The starting design was an antibody Fv that sat with both chains against the thioredoxin domain of human thioredoxin-related transmembrane protein 1. All structures were generated computationally, and effects on binding were predicted from them rather than measured.

Target sequence: RRSNVRVITDENWRELLEGDWMIEFYAPWCPACQNLQPEWESFAEWGEDLEVNIAKVDVTEQPGLSGRFIITALPTIYHCKDGEFRRYQGPRTKKDFINFISDKEW

Starting sequences, numbered sequentially along each chain: VH: QVQLVQSGAEVKKPGASVKVSCKASGYTFDDGTMNWMRQAPGQGLEWMGWIVPFAGFRTYADKFQGRVTFTLDTSISTAYMELSRLRSDDTAVYYCARELEILFPLGIFEMIWGQGTLVTVSS VL: DVVMTQSPLSLPVTLGQPASISCRSSQSLLSDDGINLLHWYLQKPGQSPQLLIYLASNRASGVPDRFSGSGSGTDFTLKISRVEAEDVGVYYCMQQLYEPYTFGQGTKLEIK

Modelled complex:
Amino acid sequence: RRSNVRVITDENWRELLEGDWMIEFYAPWCPACQNLQPEWESFAEWGEDLEVNIAKVDVTEQPGLSGRFIITALPTIYHCKDGEFRRYQGPRTKKDFINFISDKEW
Amino acid sequence: QVQLVQSGAEVKKPGASVKVSCKASGYTFDDGTMNWMRQAPGQGLEWMGWIVPFAGFRTYADKFQGRVTFTLDTSISTAYMELSRLRSDDTAVYYCARELEILFPLGIFEMIWGQGTLVTVSS
Amino acid sequence: DVVMTQSPLSLPVTLGQPASISCRSSQSLLSDDGINLLHWYLQKPGQSPQLLIYLASNRASGVPDRFSGSGSGTDFTLKISRVEAEDVGVYYCMQQLYEPYTFGQGTKLEIK
Repeated sequence: RRSNVRVITDENWRELLEGDWMIEFYAPWCPACQNLQPEWESFAEWGEDLEVNIAKVDVTEQPGLSGRFIITALPTIYHCKDGEFRRYQGPRTKKDFINFISDKEW
Repeated sequence: QVQLVQSGAEVKKPGASVKVSCKASGYTFDDGTMNWMRQAPGQGLEWMGWIVPFAGFRTYADKFQGRVTFTLDTSISTAYMELSRLRSDDTAVYYCARELEILFPLGIFEMIWGQGTLVTVSS
Repeated sequence: DVVMTQSPLSLPVTLGQPASISCRSSQSLLSDDGINLLHWYLQKPGQSPQLLIYLASNRASGVPDRFSGSGSGTDFTLKISRVEAEDVGVYYCMQQLYEPYTFGQGTKLEIK
């Protein structure tokens, strides 16, 4: 079975420097983050087929990342490719996440 | 004392490139996010994007995508903004601004701006 | 892009009198966490912008308590309870919920 969601921390963030990523910044107590969780896990099941790494960062446990990114609202979702970030500002559904990636893959 | 000192004014011809430097002091360079903004004469402010000195992560506003590059020299605590294929409407004062958000959910928010760099693009 | 609209664009004020500046956004700036991602800056003549108010209502360090911010969603207000000579400049609101970050057109405050 493929791993679903990669956990990014202050210790392994360098993984983001290569490849294609969709990254959620979240907190466990955040209601909107809790509502997103099933969609994010379901989206992650498509990661291999889309050639994108699906990740999350717990901002309450990662002060280095959360203190250095501008994380003023939760959840915050970025696409990252080779260190270049683009905020995802579309609907928070699996379908829309997949479409966002597919449209950029060309 | 937190301080951002930018390079001096530049005059460029259309089609050229400009690289503005922003030297940081008074804080740990890897902390926070470095934003770039510009202000055309007599106009309001326009955000160009940010770079995170900690990791080199960056974003560019769509308007500047393909023409702007943010880079760093961490050994001298300096951020750079390079804008290529200059046009006359790129004439503006360019600012770096260090942004620090201190701890979600109710973090203290700080933004310290450099003094600005006038770039004039004229034929 | 989120359009930020300030009113008035020019604000002559008698010294010692109150001033009020409105900022409206084309989209709500209230995050899912209930935080308004709206900031106010002052650009004094010949200077770079300085942060006055962050997250709609919090005064930045060193900002006098005669400055206050209020509002939520799409409508925000900056108030100065008693205008002083040093308050002259251009006031900008800025939203940070959506990229690109966008600014209002500015409100030029002058002593009349």

Heavy-chain CDR-H2 covered a hydrophobic patch around target Trp13, Phe69 and Phe85 and paired with the backbone of target Gly83 and Phe85. CDR-H3 lay over the target loop bearing Ile70 and Thr72, while the light chain reached target Leu74, Arg87, Gln89 and Arg92. Each step modified the best design so far, termed the template.

Following the first mutation, light-chain aspartate 32 to phenylalanine, the target was predicted to be bound far worse than by the template. The aspartate had touched target Ala32 and formed a salt bridge with Arg92, whereas the ring lay against target Trp29, Ala73 and Leu74. The new hydrophobic contacts apparently did not repay the loss of that bridge and of polar heavy-chain contacts with target Arg68.

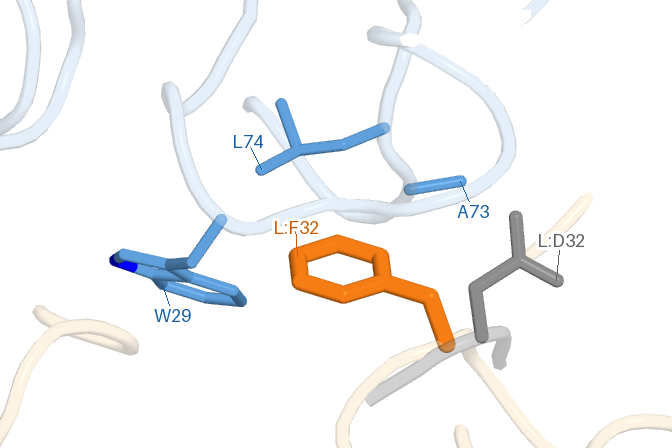
Light-chain aspartate 32 (gray, overlaid on the new pose) to phenylalanine (orange), with target Trp29, Ala73 and Leu74 (blue). Dashes in these pictures mark polar contacts in a single prediction; a bond that most other predictions lack is treated as absent in the text.

For heavy-chain glutamate 99 to glutamine, the predicted outcome was a gain over the template. Both side chains rested on target Ile70, where a neutral amide was probably easier to bury than a charge. Heavy-chain Glu101 also gained a hydrogen bond to target Thr72. This variant became the template.

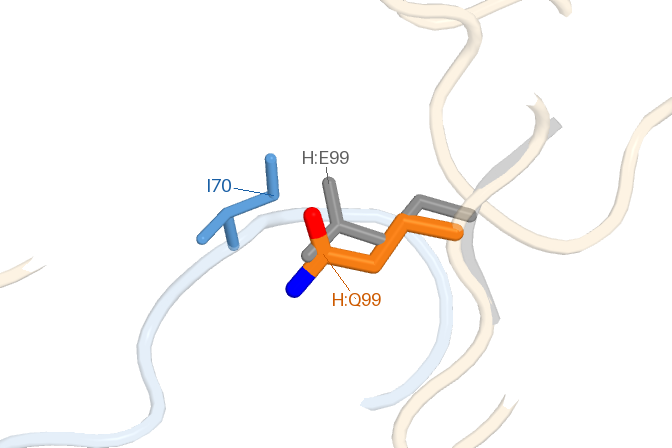
Heavy-chain glutamate 99 to glutamine, with target Ile70.

The heavy-chain phenylalanine 57 to tyrosine variant was predicted to lose much affinity. The phenylalanine had nestled among target Trp13, Leu16, Leu17, Phe69, Gly83 and Phe85. Tyrosine reached target Cys80 but left Trp13 and Leu16, suggesting that this largely nonpolar pocket accommodated a hydroxyl poorly.

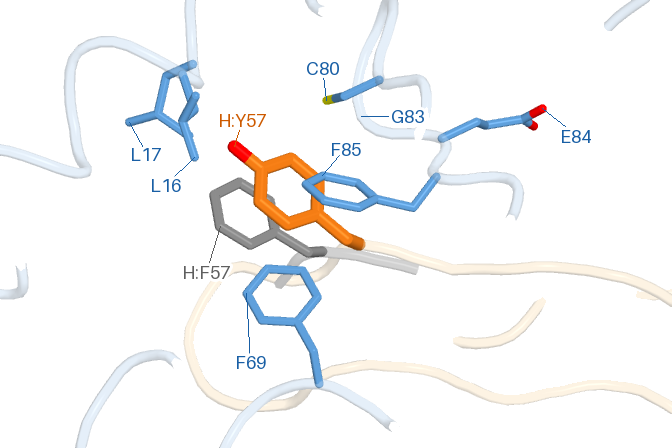
Heavy-chain phenylalanine 57 to tyrosine, with target Leu16, Leu17, Phe69, Cys80 and Phe85.

With heavy-chain phenylalanine 54 to tryptophan, phenylalanine 57 to leucine and arginine 58 to tyrosine, predicted binding deteriorated sharply. In the template, both rings contacted target Trp13 and Phe69, and the arginine bonded to the backbone of target Gly83 and Phe85. The variant could not be placed reliably, so its new contacts and each mutation's share were unknown.

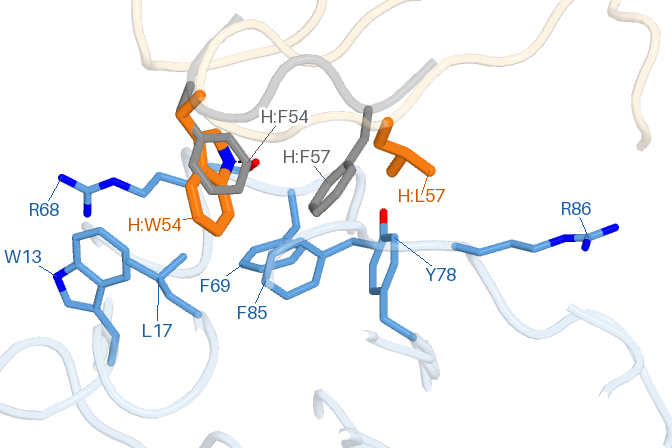
Heavy-chain phenylalanine 57 to leucine and phenylalanine 54 to tryptophan, overlaid on the new pose, with target Trp13, Phe69 and Phe85.

After heavy-chain phenylalanine 57 to leucine, glutamine 99 to glutamate and leucine 100 to asparagine, the target was expected to be bound far more weakly than by the template. No dependable pose emerged. Heavy-chain Leu100 had only grazed target Gly67, so losing the pocket ring and restoring the charge were plausible causes, although neither was isolated here.

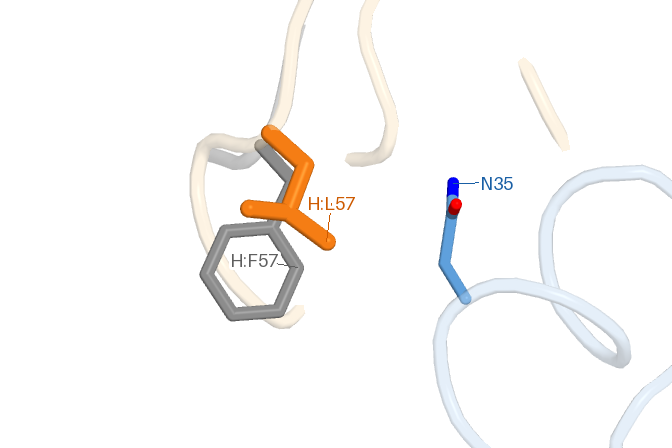
Heavy-chain phenylalanine 57 to leucine, overlaid on the new pose, with target Asn35.

The next step combined heavy-chain threonine 33 to leucine and arginine 58 to glutamate with light-chain leucine 37 to asparagine, and the computed outcome was a large loss. Heavy-chain Leu33 touched target Phe69 and Ile70 but lacked the threonine's hydrogen bond to the Arg68 backbone. Heavy-chain Glu58 lost the pairing with target Gly83 and Phe85, and light-chain Asn37 merely brushed target Thr72, against which the leucine had rested. The pose shifted, perhaps because several anchors went together.

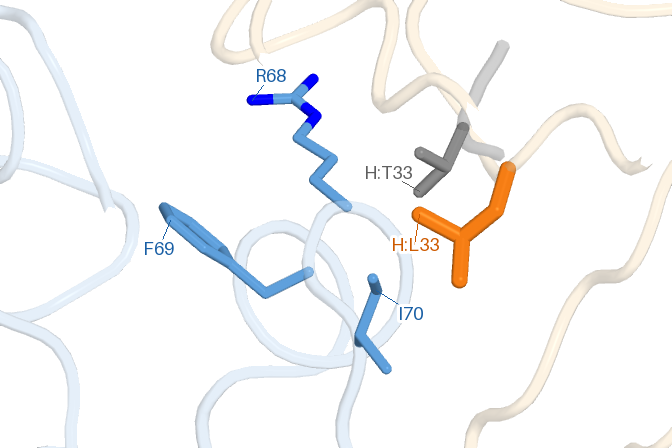
Heavy-chain threonine 33 to leucine, with target Arg68, Phe69 and Ile70.

A variant carrying heavy-chain phenylalanine 54 to asparagine and alanine 55 to tyrosine, with light-chain aspartate 33 to phenylalanine, was predicted to lose considerable affinity. Both heavy-chain residues had contacted target Trp13, and the aspartate had bonded to the backbone of target Leu74. A phenyl ring could not replace that bond, but the pose was too uncertain to establish a cause.

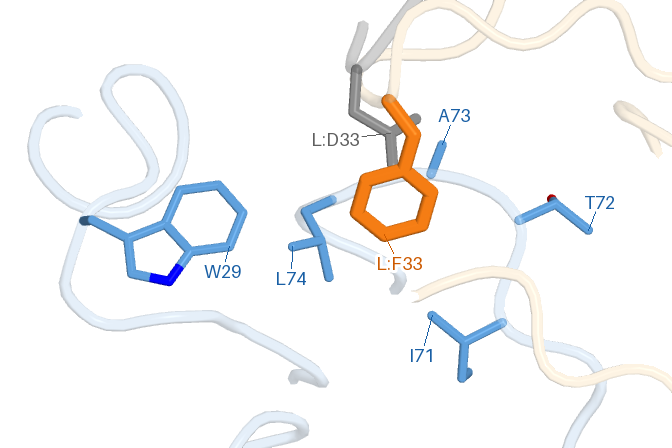
Light-chain aspartate 33 to phenylalanine, overlaid on the new pose, with target Trp29, Ala73 and Leu74.

With light-chain glutamate 99 to tryptophan, modelled binding worsened greatly. The glutamate had lain along target Arg87 and bonded through its backbone to target Gln89. The variant had no trustworthy pose, possibly because a bulky indole suited this polar, positively charged surface less than an acid did.

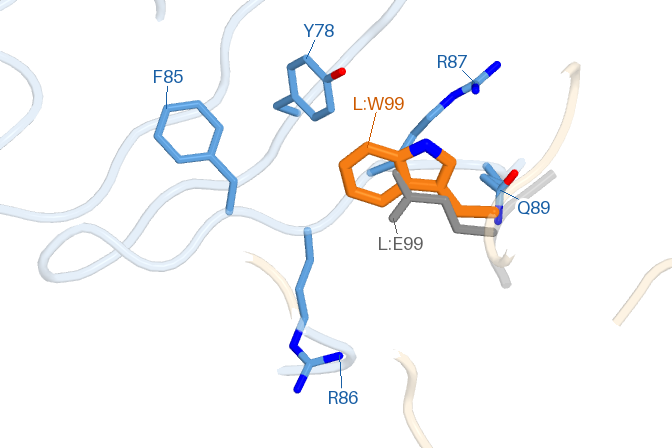
Light-chain glutamate 99 to tryptophan, with target Tyr78, Arg87 and Gln89.

Following heavy-chain valine 52 to proline and phenylalanine 109 to tyrosine, with light-chain leucine 97 to serine, predicted binding was far poorer than the template's. The valine had contacted target Arg68 and Phe69, the phenylalanine had skimmed target Thr72, and the leucine's backbone had bonded to target Arg87. Proline may have distorted CDR-H2, but no reliable pose was available to show this.

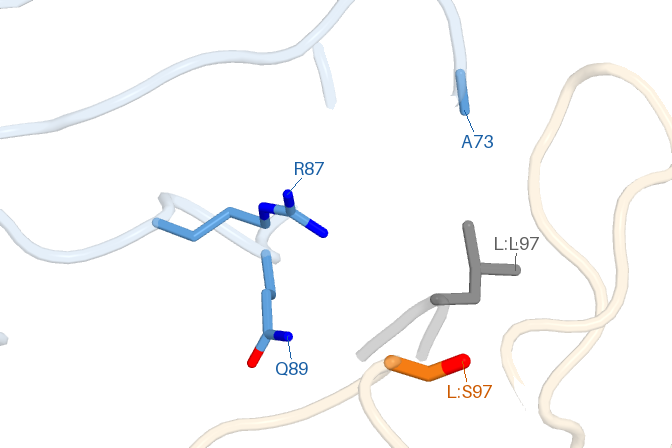
Light-chain leucine 97 to serine, with target Ala73, Arg87 and Gln89.

For heavy-chain glutamate 101 to glycine, the computed outcome was a gain. The glutamate had touched target Ile70 and hydrogen-bonded to Thr72 and the Ile71 backbone, whereas glycine made no stable contact. However, heavy-chain Ile102, Leu103 and Phe104 gained contacts with target Thr72, Ala73 and Ser66, respectively. Removing the charged side chain may have let the loop settle more favorably, and the variant became the template.

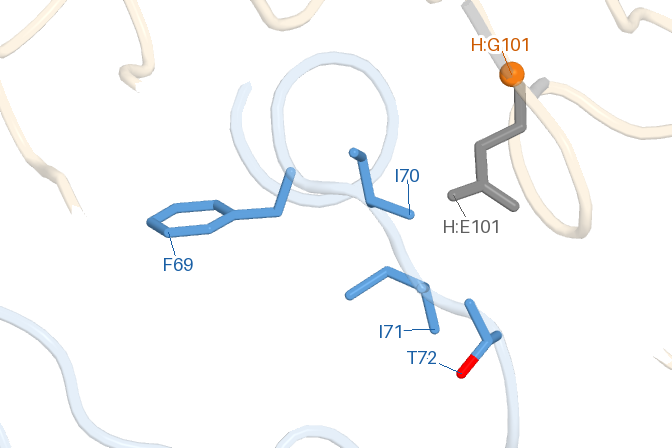
Heavy-chain glutamate 101 to glycine, with target Ile70, Ile71 and Thr72.

The variant with heavy-chain aspartate 31 to glutamate, valine 52 to leucine and glycine 101 to serine was predicted to gain affinity. The glutamate gave up a salt bridge with target Arg68 and only grazed Gly67. The leucine kept the contacts with target Arg68 and Phe69, perhaps filling the space better, and the serine lightly touched target Ser66 and Phe69. Heavy-chain Gly32 regained a backbone bond to target Gly67. No single mutation could be credited, and all three entered the template.

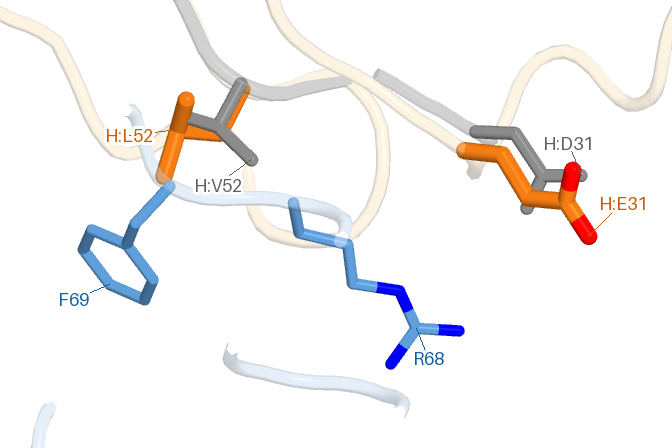
Heavy-chain valine 52 to leucine and aspartate 31 to glutamate, with target Arg68 and Phe69.

With heavy-chain glycine 32 to glutamine, phenylalanine 54 to tyrosine and leucine 103 to isoleucine, predicted binding fell steeply. Glutamine lost the backbone bond to target Gly67, which may have depended on glycine's flexibility. Tyrosine hydrogen-bonded to target Trp13 but withdrew from Leu65 and Phe69, while isoleucine preserved the contact with target Thr72.

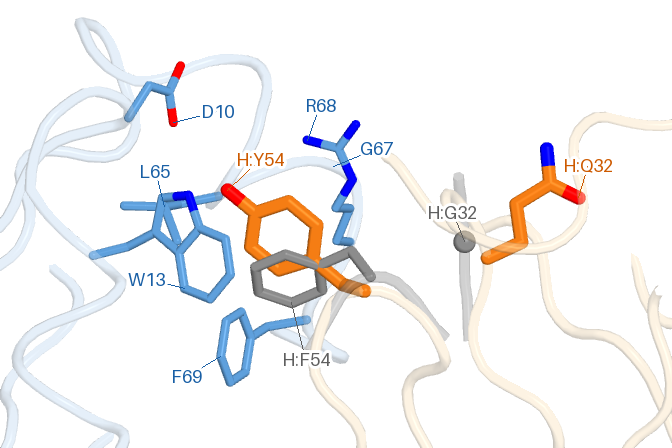
Heavy-chain phenylalanine 54 to tyrosine and glycine 32 to glutamine, with target Trp13, Leu65, Gly67 and Phe69.

After heavy-chain phenylalanine 54 to alanine and phenylalanine 104 to threonine, with light-chain glutamine 96 to serine, the target was expected to be held far less well than by the template. Alanine retained only target Arg68. Threonine scarcely reached target Trp29, where the ring had also spanned Ile71 to Leu74, and serine lost the glutamine's backbone bond to target Thr72. Together, the smaller residues probably left too much surface uncovered.

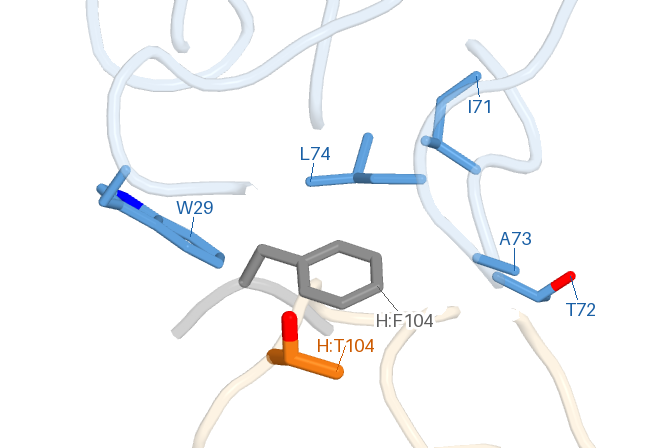
Heavy-chain phenylalanine 104 to threonine, with target Trp29 and Ile71 to Leu74.

For heavy-chain leucine 52 to methionine, the predicted outcome was a large loss. Both residues touched target Arg68 and Phe69, so their direct contacts did not explain it. The longer, unbranched side chain may have disturbed its neighbors, since heavy-chain Asp30 and Gly32 lost backbone bonds to target Arg68 and Gly67, and heavy-chain Phe54 left target Phe69.

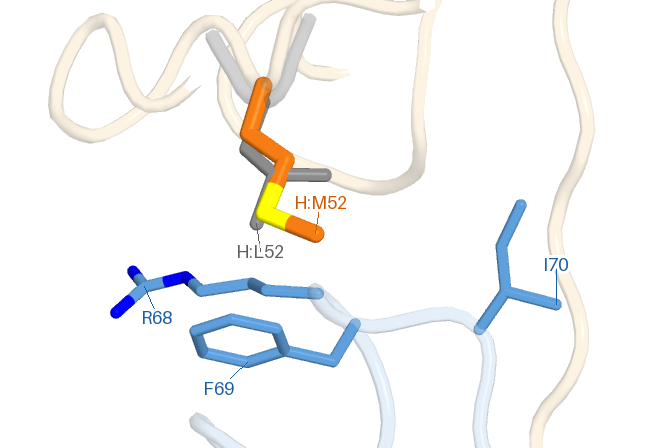
Heavy-chain leucine 52 to methionine, with target Arg68, Phe69 and Ile70.

The variant combining heavy-chain leucine 100 to valine and glycine 107 to phenylalanine with light-chain glutamine 96 to asparagine was predicted to lose affinity. Valine no longer reached target Gly67, and the phenylalanine, like the glycine, made no lasting contact. Asparagine lost the backbone bond to target Thr72 and only brushed that residue. Shortening two side chains may have loosened the hold on this target loop.

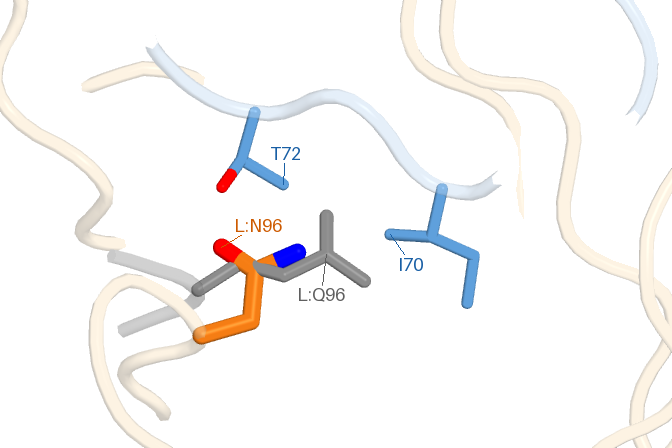
Light-chain glutamine 96 to asparagine, with target Ile70 and Thr72.

The best design thus carried heavy-chain aspartate 31 to glutamate, valine 52 to leucine, glutamate 99 to glutamine and glutamate 101 to serine, with the light chain unchanged. Its interface was modelled with confidence, and it was predicted to bind far better than the starting design.

Final sequences: VH: QVQLVQSGAEVKKPGASVKVSCKASGYTFDEGTMNWMRQAPGQGLEWMGWILPFAGFRTYADKFQGRVTFTLDTSISTAYMELSRLRSDDTAVYYCARQLSILFPLGIFEMIWGQGTLVTVSS VL: DVVMTQSPLSLPVTLGQPASISCRSSQSLLSDDGINLLHWYLQKPGQSPQLLIYLASNRASGVPDRFSGSGSGTDFTLKISRVEAEDVGVYYCMQQLYEPYTFGQGTKLEIK

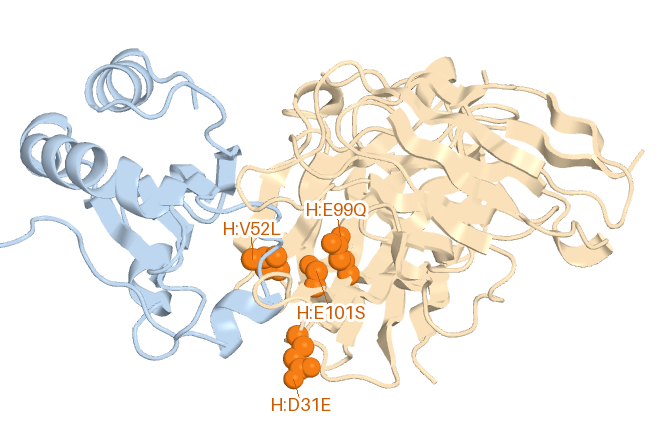
The final complex, with the target pale blue, the binder pale orange and side chains differing from the start as orange spheres.

Overall, the predictions favored phenylalanine at heavy-chain positions 54 and 57, against target Trp13 and Phe69, and at heavy-chain 104, against target Trp29 and Ile71 to Leu74, although only position 57 was tested alone. Elsewhere in the heavy chain, they favored a branched aliphatic residue at 52, a neutral amide at 99 and a small uncharged residue at 101, with the backbone-directed bonds of Gly32, Thr33 and Arg58 intact. In the light chain, they favored acids at 32 and 99, near target Arg92 and Arg87, and, less certainly, glutamine at 96. They disfavored aromatic replacements for those acids, a hydroxyl on heavy-chain Phe57, methionine at heavy-chain 52, and combinations that replaced the interface rings with smaller side chains.